The target is a Ruania protein containing a translation elongation factor EFTu-like domain, and the sequence here may be just one domain of it.

Target sequence: MFWRKRKAKDSATTTGPTEFTAGSLTVESVFTITGRGTVVAGTVDSGSLAEGQHVTVLRSGQVVVASRIAGVEMFQQRGTVAEAGVQAGLLLEGVHRTMVEPGDVVVG

The site is a surface of beta strands and adjoining loops, including the target's last residue. The binder is a nanobody, numbered sequentially rather than by an antibody scheme.

Starting design: EVQLVESGGGLVQPGGSLRLSCVGSGRIDGLVLWGWYRQAPGQEPEFLARIDLDGSTDYADSVKGRFTISRDLAKSTVYLQMDYLKPEDTAVYYCNAFNLKTKRFAWGQGTQVTVSS

Structure prediction before any mutation:
Amino acid sequence: MFWRKRKAKDSATTTGPTEFTAGSLTVESVFTITGRGTVVAGTVDSGSLAEGQHVTVLRSGQVVVASRIAGVEMFQQRGTVAEAGVQAGLLLEGVHRTMVEPGDVVVG
Amino acid sequence: EVQLVESGGGLVQPGGSLRLSCVGSGRIDGLVLWGWYRQAPGQEPEFLARIDLDGSTDYADSVKGRFTISRDLAKSTVYLQMDYLKPEDTAVYYCNAFNLKTKRFAWGQGTQVTVSS
């Protein structure tokens, strides 16, 4: 008879692939960086969003465009991953600024 | 809470076909974007396909033309039809769904697909 006092690392209640980071960001603003393209900015709602990640932009639950995150910008931080709660700008590959607007949700 | 359960995996010969199912139960009313991913041992997870409530789909280049995502909203079920399977398709396949109300994903437990002669 054991008991335990074992505190194994519990996963979250959600199961999924190992090292998977899928997250979402609700767009608060859209702008263009000269020479780099369209950036959508907002706060990461859940999970995380990383450079290289395939993402889909939703508007009211409908797909607007699919893209890849080509870069992640965070205020006074360096890195390729934006975690939940962080304000970030996401450079979206092949997306023109007129394709996206505030209120859209980037989901990856 | 939401649960997603995959089924339909198994062993198949190269060139064969399988259809995976992902059944959702619980509080599924916020789910707007359903998808399939896979992960082979020692590799990063790979996006395969997504489908929204209007039936709009998106596919990874690696599976376009061979895999087809579809859904039956009345049954809360999403399918992945996989044709012309190759040994490199061997992986655990996961479905997920994005809840627009909570801004969180739900994930299934995964189903093994093995393509081997």

All structures and outcomes here are computed, with no measured affinities behind them. Each candidate edits the template, the best binder so far, and is compared with it.

Q: Leu33 in CDR1 touches target Leu58 and Val107, while Phe98 in CDR3 touches both of these plus target Ser24 and Val105. What do Leu33Met and Phe98Leu do together?

A: The candidate is predicted to bind far more weakly and is dropped. It has no reliable placement on the target. Both edits keep hydrophobic character, so this patch may demand a particular shape, though neither edit is isolated.

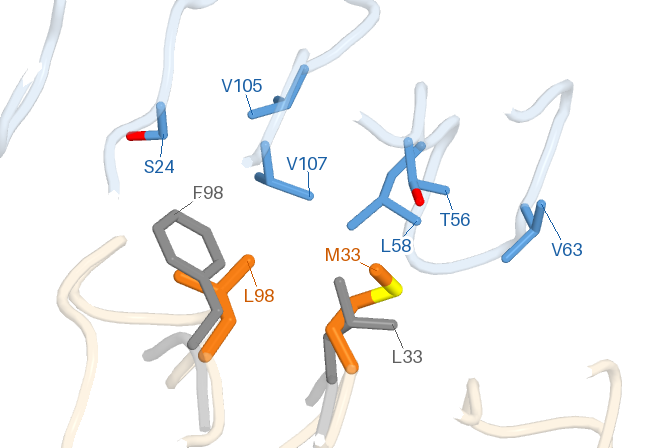
Leu33Met and Phe98Leu near target Ser24, Leu58, Val105 and Val107, with old side chains gray, new ones orange and target residues blue. Throughout, dashed lines are the polar contacts of just the one model drawn; the discussion ignores those that don't recur across predictions.

Q: Leu33 rests against target Leu58 and Val107, and Leu100 in CDR3 grazes target Ser60, Gly61 and Val105. How does Leu33Pro with Leu100His fare?

A: Predicted binding is about the same, so the template stays. The binder docks differently, with Pro33 against target Ile33 and His100 brushing target Ile33, Thr34 and Arg36. The tie therefore says little about whether the original site accepts these residues.

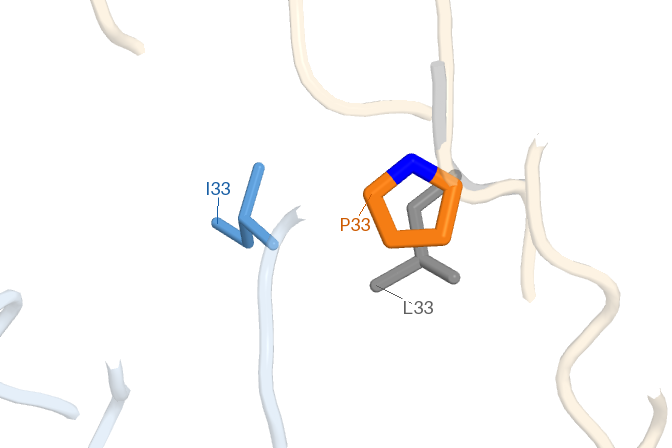
Overlay of Leu33Pro beside target Ile33.

Q: Trp34 in CDR1 has no lasting contact with the target. What follows from Trp34Phe?

A: This candidate is predicted to bind more tightly and becomes the template. Phe34 also stays clear of the target, but binder Leu100 now rests against target Val105. The smaller ring may act indirectly, changing how the binding loops settle.

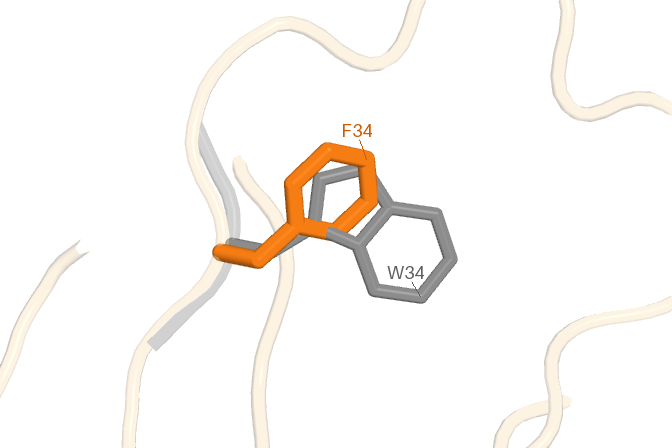
Trp34Phe, with no target residue close enough to draw.

Q: Asp52 in CDR2 touches target Val63 and hydrogen-bonds to its backbone, while Arg104 in CDR3 skims target Asp10 and Ser46. What about Asp52Leu with Arg104Lys?

A: The pair is predicted to bind far more weakly and is set aside. No dependable docking emerges. Leucine's side chain cannot hydrogen-bond, which makes it a likelier cause than the conservative swap at 104.

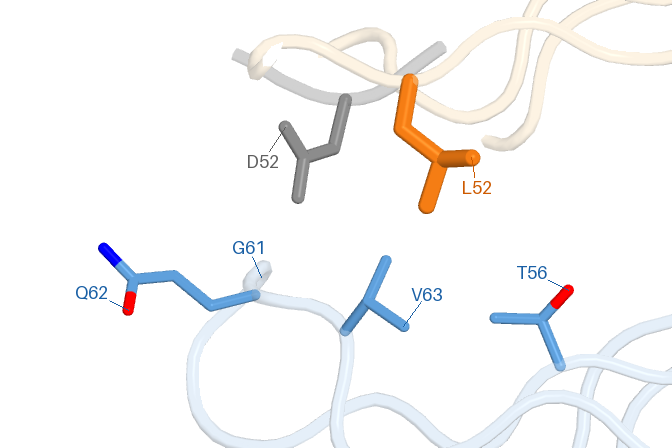
Asp52Leu near target Thr56, Gly61, Gln62 and Val63.

Q: In CDR2, Asp58 touches and hydrogen-bonds to target His54, which Tyr59 only grazes. Where do Asp58Gly and Tyr59Asn lead?

A: Much weaker binding is predicted, and the template stands. The binder's position becomes uncertain. Glycine removes the carboxylate that pairs with the histidine and may loosen the backbone, although Tyr59Asn could contribute too.

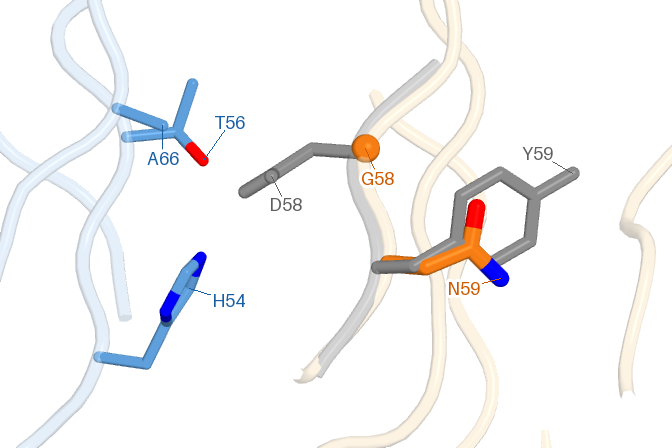
Overlay of Asp58Gly and Tyr59Asn near target His54, Thr56 and Ala66.

Q: Lys103 in CDR3 makes backbone hydrogen bonds with target Ser24 and Ser46, hydrogen-bonds to target Thr26, and lies against target Asp45 and Val105. What is the effect of Lys103Ser?

A: This single edit is predicted to make the binder bind far more weakly, so Lys103 stays. The model finds no convincing complex. Serine can still form backbone bonds, so the loss probably reflects lysine's reach and its positive charge beside the target aspartate.

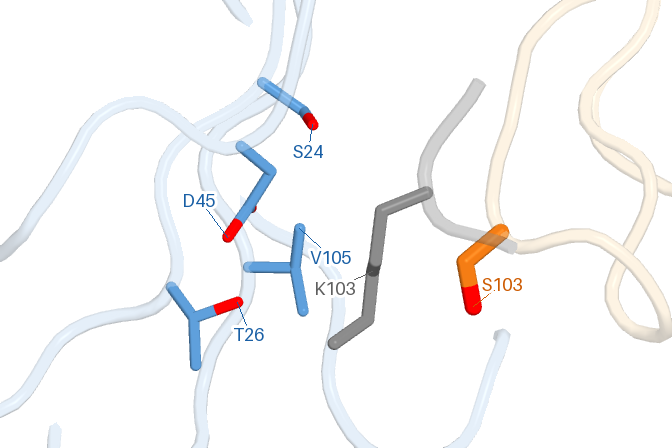
Overlay of Lys103Ser near target Ser24, Thr26, Asp45 and Val105.

Q: Asp54 in CDR2 touches and hydrogen-bonds to target Gln62, and Phe105 in CDR3 lies over target Ala22 and Gly23. How do Asp54Ser and Phe105Val compare?

A: The candidate is predicted to bind far more tightly, and both edits enter the template. Ser54 has no persistent contact, and binder Val105 keeps only target Ala22. Binder Leu33 gains target Thr56, while Leu100 loses target Val105. These contacts do not explain the gain, and neither edit can claim it alone.

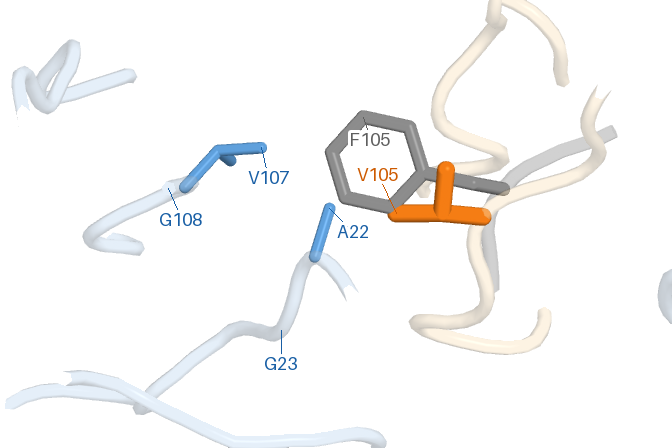
Phe105Val near target Ala22, Gly23, Val107 and Gly108.

Q: Arg27 in CDR1 makes no steady contact, and Ala106 in CDR3 brushes target Ala12 and Thr13. What comes of Arg27Lys with Ala106Thr?

A: Predicted binding is essentially unchanged, and the edits are not kept. Neither new residue engages the target consistently, so these positions probably tolerate modest changes.

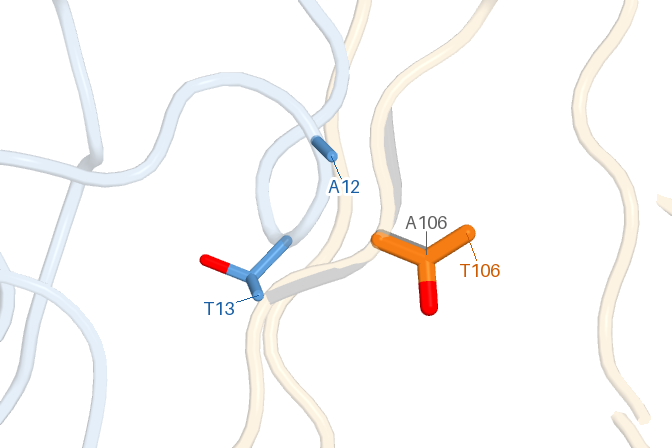
Ala106Thr near target Ala12 and Thr13.

Q: Ile28 in CDR1 has no regular target partner, and binder Val105 touches target Ala22. What happens with Ile28Thr and Val105Phe?

A: Together they are predicted to bind more tightly, giving a new template. Thr28 stays off the target, while the restored Phe105 covers target Ala22, Gly23 and Val107. Binder Arg50 gains contact with target Val107 and Gly108, and Asp58 with target His54. Binder Leu33 loses target Thr56, and Tyr37 and Trp107 leave target Phe20.

A broad ring may suit the flat surface offered by alanine and glycine, though Thr28 could also help. Since undoing Phe105Val brings no evident cost, Asp54Ser looks the likelier source of the earlier gain.

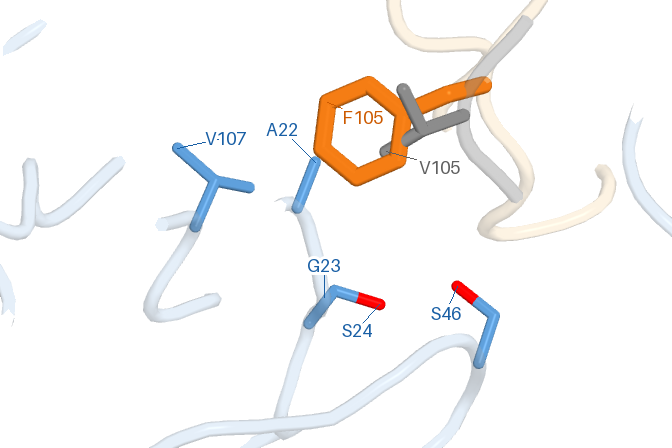
Val105Phe near target Ala22, Gly23, Ser24 and Val107.

Q: Phe98 sits against target Ser24, Leu58, Val105 and Val107. How does Phe98Arg fare?

A: It is predicted to bind far more weakly and is rejected. No trustworthy bound arrangement appears. Arginine probably fails because it replaces a well-fitted ring with a flexible, charged chain on a mostly hydrophobic patch.

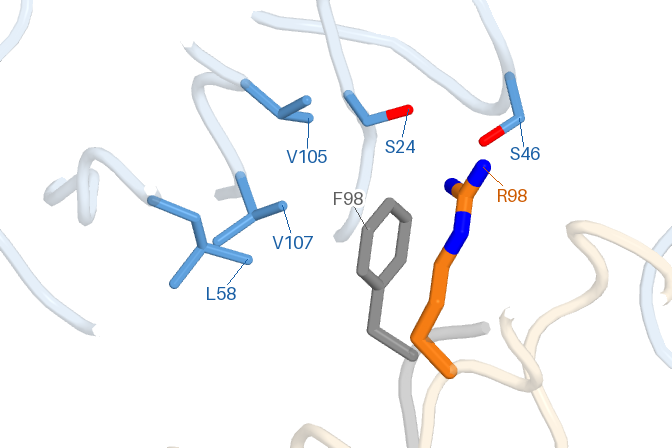
Overlay of Phe98Arg near target Ser24, Leu58, Val105 and Val107.

Q: Phe98 covers that same patch, and Arg104 lightly touches target Ser46. What do Phe98Asn and Arg104His do?

A: Predicted binding weakens greatly, leaving the template in place. Neither new residue holds a contact. Binder Leu100 reaches target Leu58, and Lys103 forms a salt bridge with target Asp45 but loses its backbone bond to target Ser24. Binder Val32 and Arg50 also lose contact with target Gly61 and Gly108, respectively. Asparagine seems too small and polar to replace the ring.

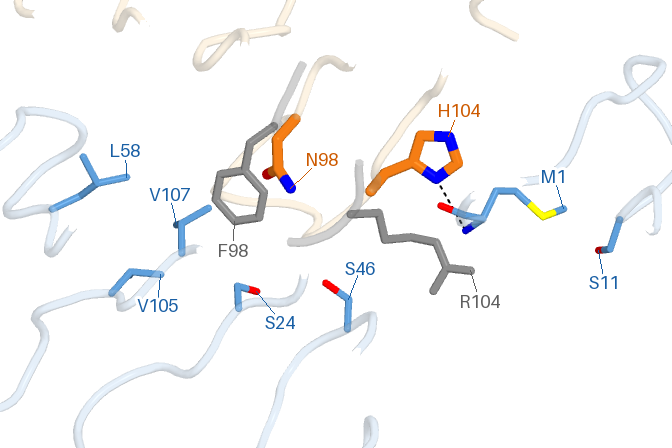
Phe98Asn and Arg104His near target Ser24, Ser46, Leu58, Val105 and Val107.

Q: Again starting from Phe98 on its patch and Arg104 skimming target Ser46, what about Phe98Ile with Arg104Phe?

A: The candidate is predicted to bind far more weakly and is discarded. Ile98 only grazes target Ser24 and Val107, and Phe104 finds no steady partner. Binder Tyr37 and Trp107 regain target Phe20, without rescuing the result. Hydrophobicity alone seems insufficient at 98, although the second edit clouds the comparison.

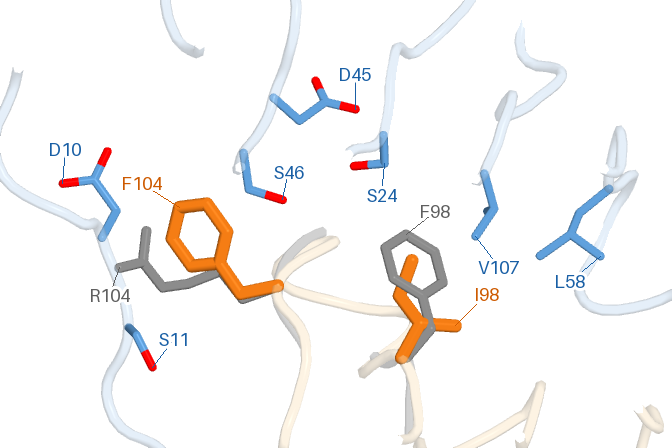
Phe98Ile and Arg104Phe near target Ser24, Ser46, Leu58 and Val107.

Q: Val32 in CDR1 touches target Gly61, and Ser54 just reaches target Gln62. What results from Val32Ile and Ser54Ile?

A: Far weaker binding is predicted, so neither is retained. Ile32 still meets target Gly61 and Ile54 lies against target Gln62, while binder Arg50 loses contact with target Gly108. Extra bulk may crowd this turn of the target, but the contacts give no clear explanation.

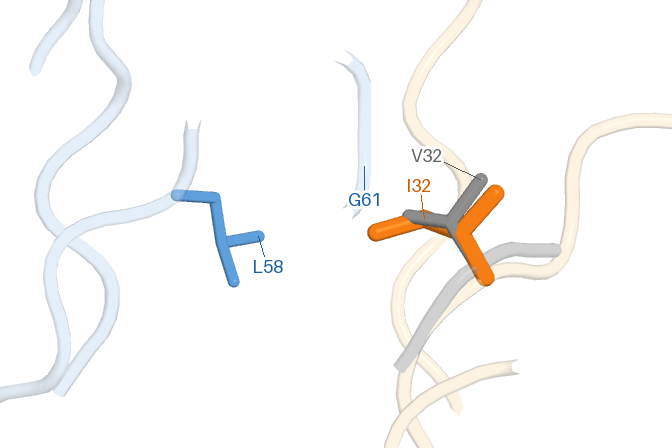
Val32Ile near target Leu58 and Gly61.

Q: Asp52 now touches target Gln62 and Val63, still bonding to the latter's backbone, and Arg104 grazes target Ser46. How does Asp52Glu with Arg104Glu perform?

A: This pair is predicted to bind far more weakly, and the template holds. The complex cannot be modelled with confidence. Glutamate keeps the charge at 52 but may be too long for the backbone bond. Reversing the charge at 104, near target Asp45, could also hurt.

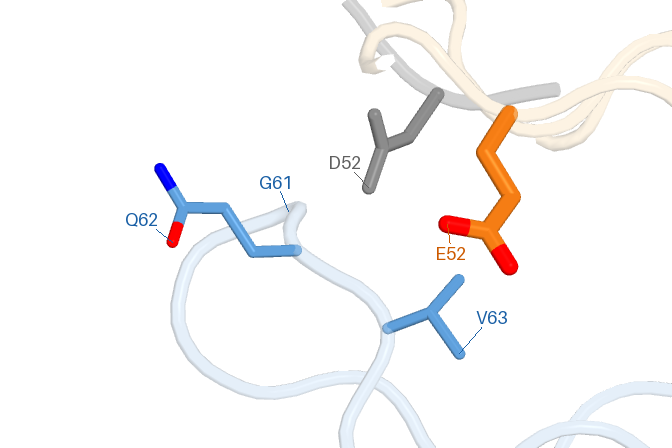
Asp52Glu near target Gly61, Gln62 and Val63.

Q: With Asp52 and Arg104 making those same contacts, what do Asp52Leu and Arg104Lys do in the current template?

A: As before, the candidate is predicted to bind far more weakly, with no reliable docking, and is dropped. The intervening edits do not compensate. Both replacements at 52 fit a need for a short hydrogen-bond acceptor, though each comes with an edit at 104.

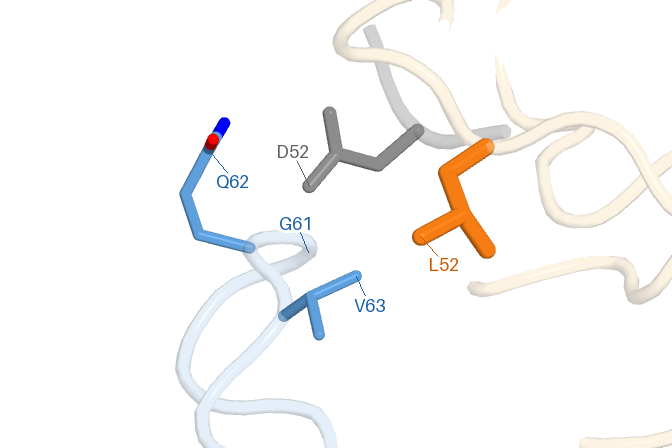
Asp52Leu near target Gly61, Gln62 and Val63.

Q: Arg50 in CDR2 lies along target Thr56, Val107 and Gly108, hydrogen-bonding to Thr56 and the Gly108 backbone. What does Arg50Leu change?

A: It is predicted to bind more weakly, so Arg50 remains. Leu50 touches only target Thr56. Binder Tyr37 loses its bond to the target Gly108 backbone, and binder Leu33 and Asp58 lose packing against target Val107 and His54. In exchange, binder Gln39 bonds to target Thr18 and Trp107 meets target Phe20. Arginine's length and hydrogen-bond donors probably secure the target's chain end as leucine cannot.

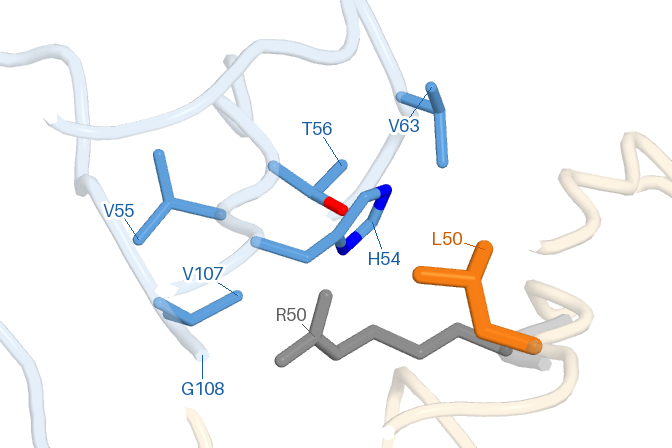
Arg50Leu near target His54, Thr56, Val107 and Gly108.

Q: Arg104 makes only glancing contact with target Ser46. What does Arg104His do by itself?

A: Predicted binding hardly changes, and the template is kept. His104 rests against target Ser46, while binder Pro45 loses target Pro17. This tolerance points to Phe98Asn as the main cause of the loss when those two edits are combined.

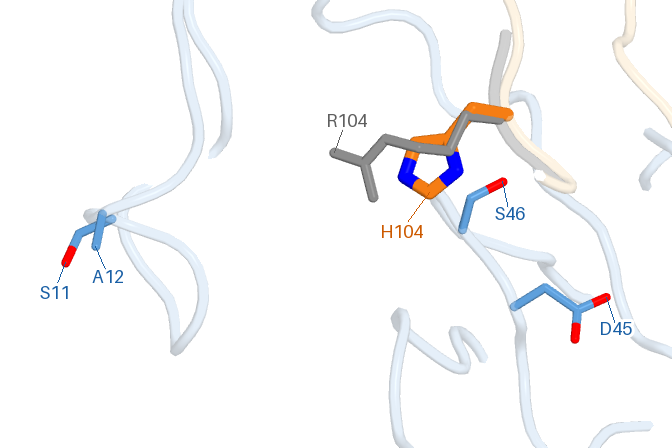
Arg104His near target Ser11, Ala12, Asp45 and Ser46.

The best design overall carries Ile28Thr, Trp34Phe and Asp54Ser. It is predicted to bind far more tightly than the start, with a confidently modelled interface.

Final design: EVQLVESGGGLVQPGGSLRLSCVGSGRTDGLVLFGWYRQAPGQEPEFLARIDLSGSTDYADSVKGRFTISRDLAKSTVYLQMDYLKPEDTAVYYCNAFNLKTKRFAWGQGTQVTVSS

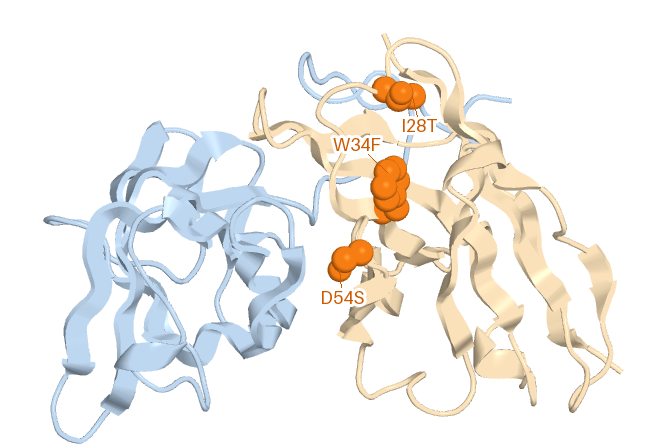
The final complex, with the target pale blue, the binder pale orange and side chains that differ from the start as orange spheres.

The predictions favor a binder that covers target Leu58, Val105 and Val107 with phenylalanine at 98, flanked by Leu33 and Leu100. They also favor a ring at binder position 105, over target Ala22 and Gly23. In the model, binder framework residues Pro45, Tyr94 and Trp107 extend the interface around target Pro17.

Around this center, the predictions favor polar side chains of the proper length. Binder Lys103 lies beside target Asp45, and Arg50 bonds to target Thr56 and Gly108. With less certainty, because their edits come in pairs, Asp52 suits the target Val63 backbone and Asp58 suits target His54. Small serine appears preferable at binder position 54, and phenylalanine at 34 helps without touching the target.

The predictions argue against smaller or charged residues at binder position 98, shortening Lys103, trading hydrogen-bonding side chains at 50, 52 or 58 for ones that cannot bond, and adding bulk at 32 and 54 together.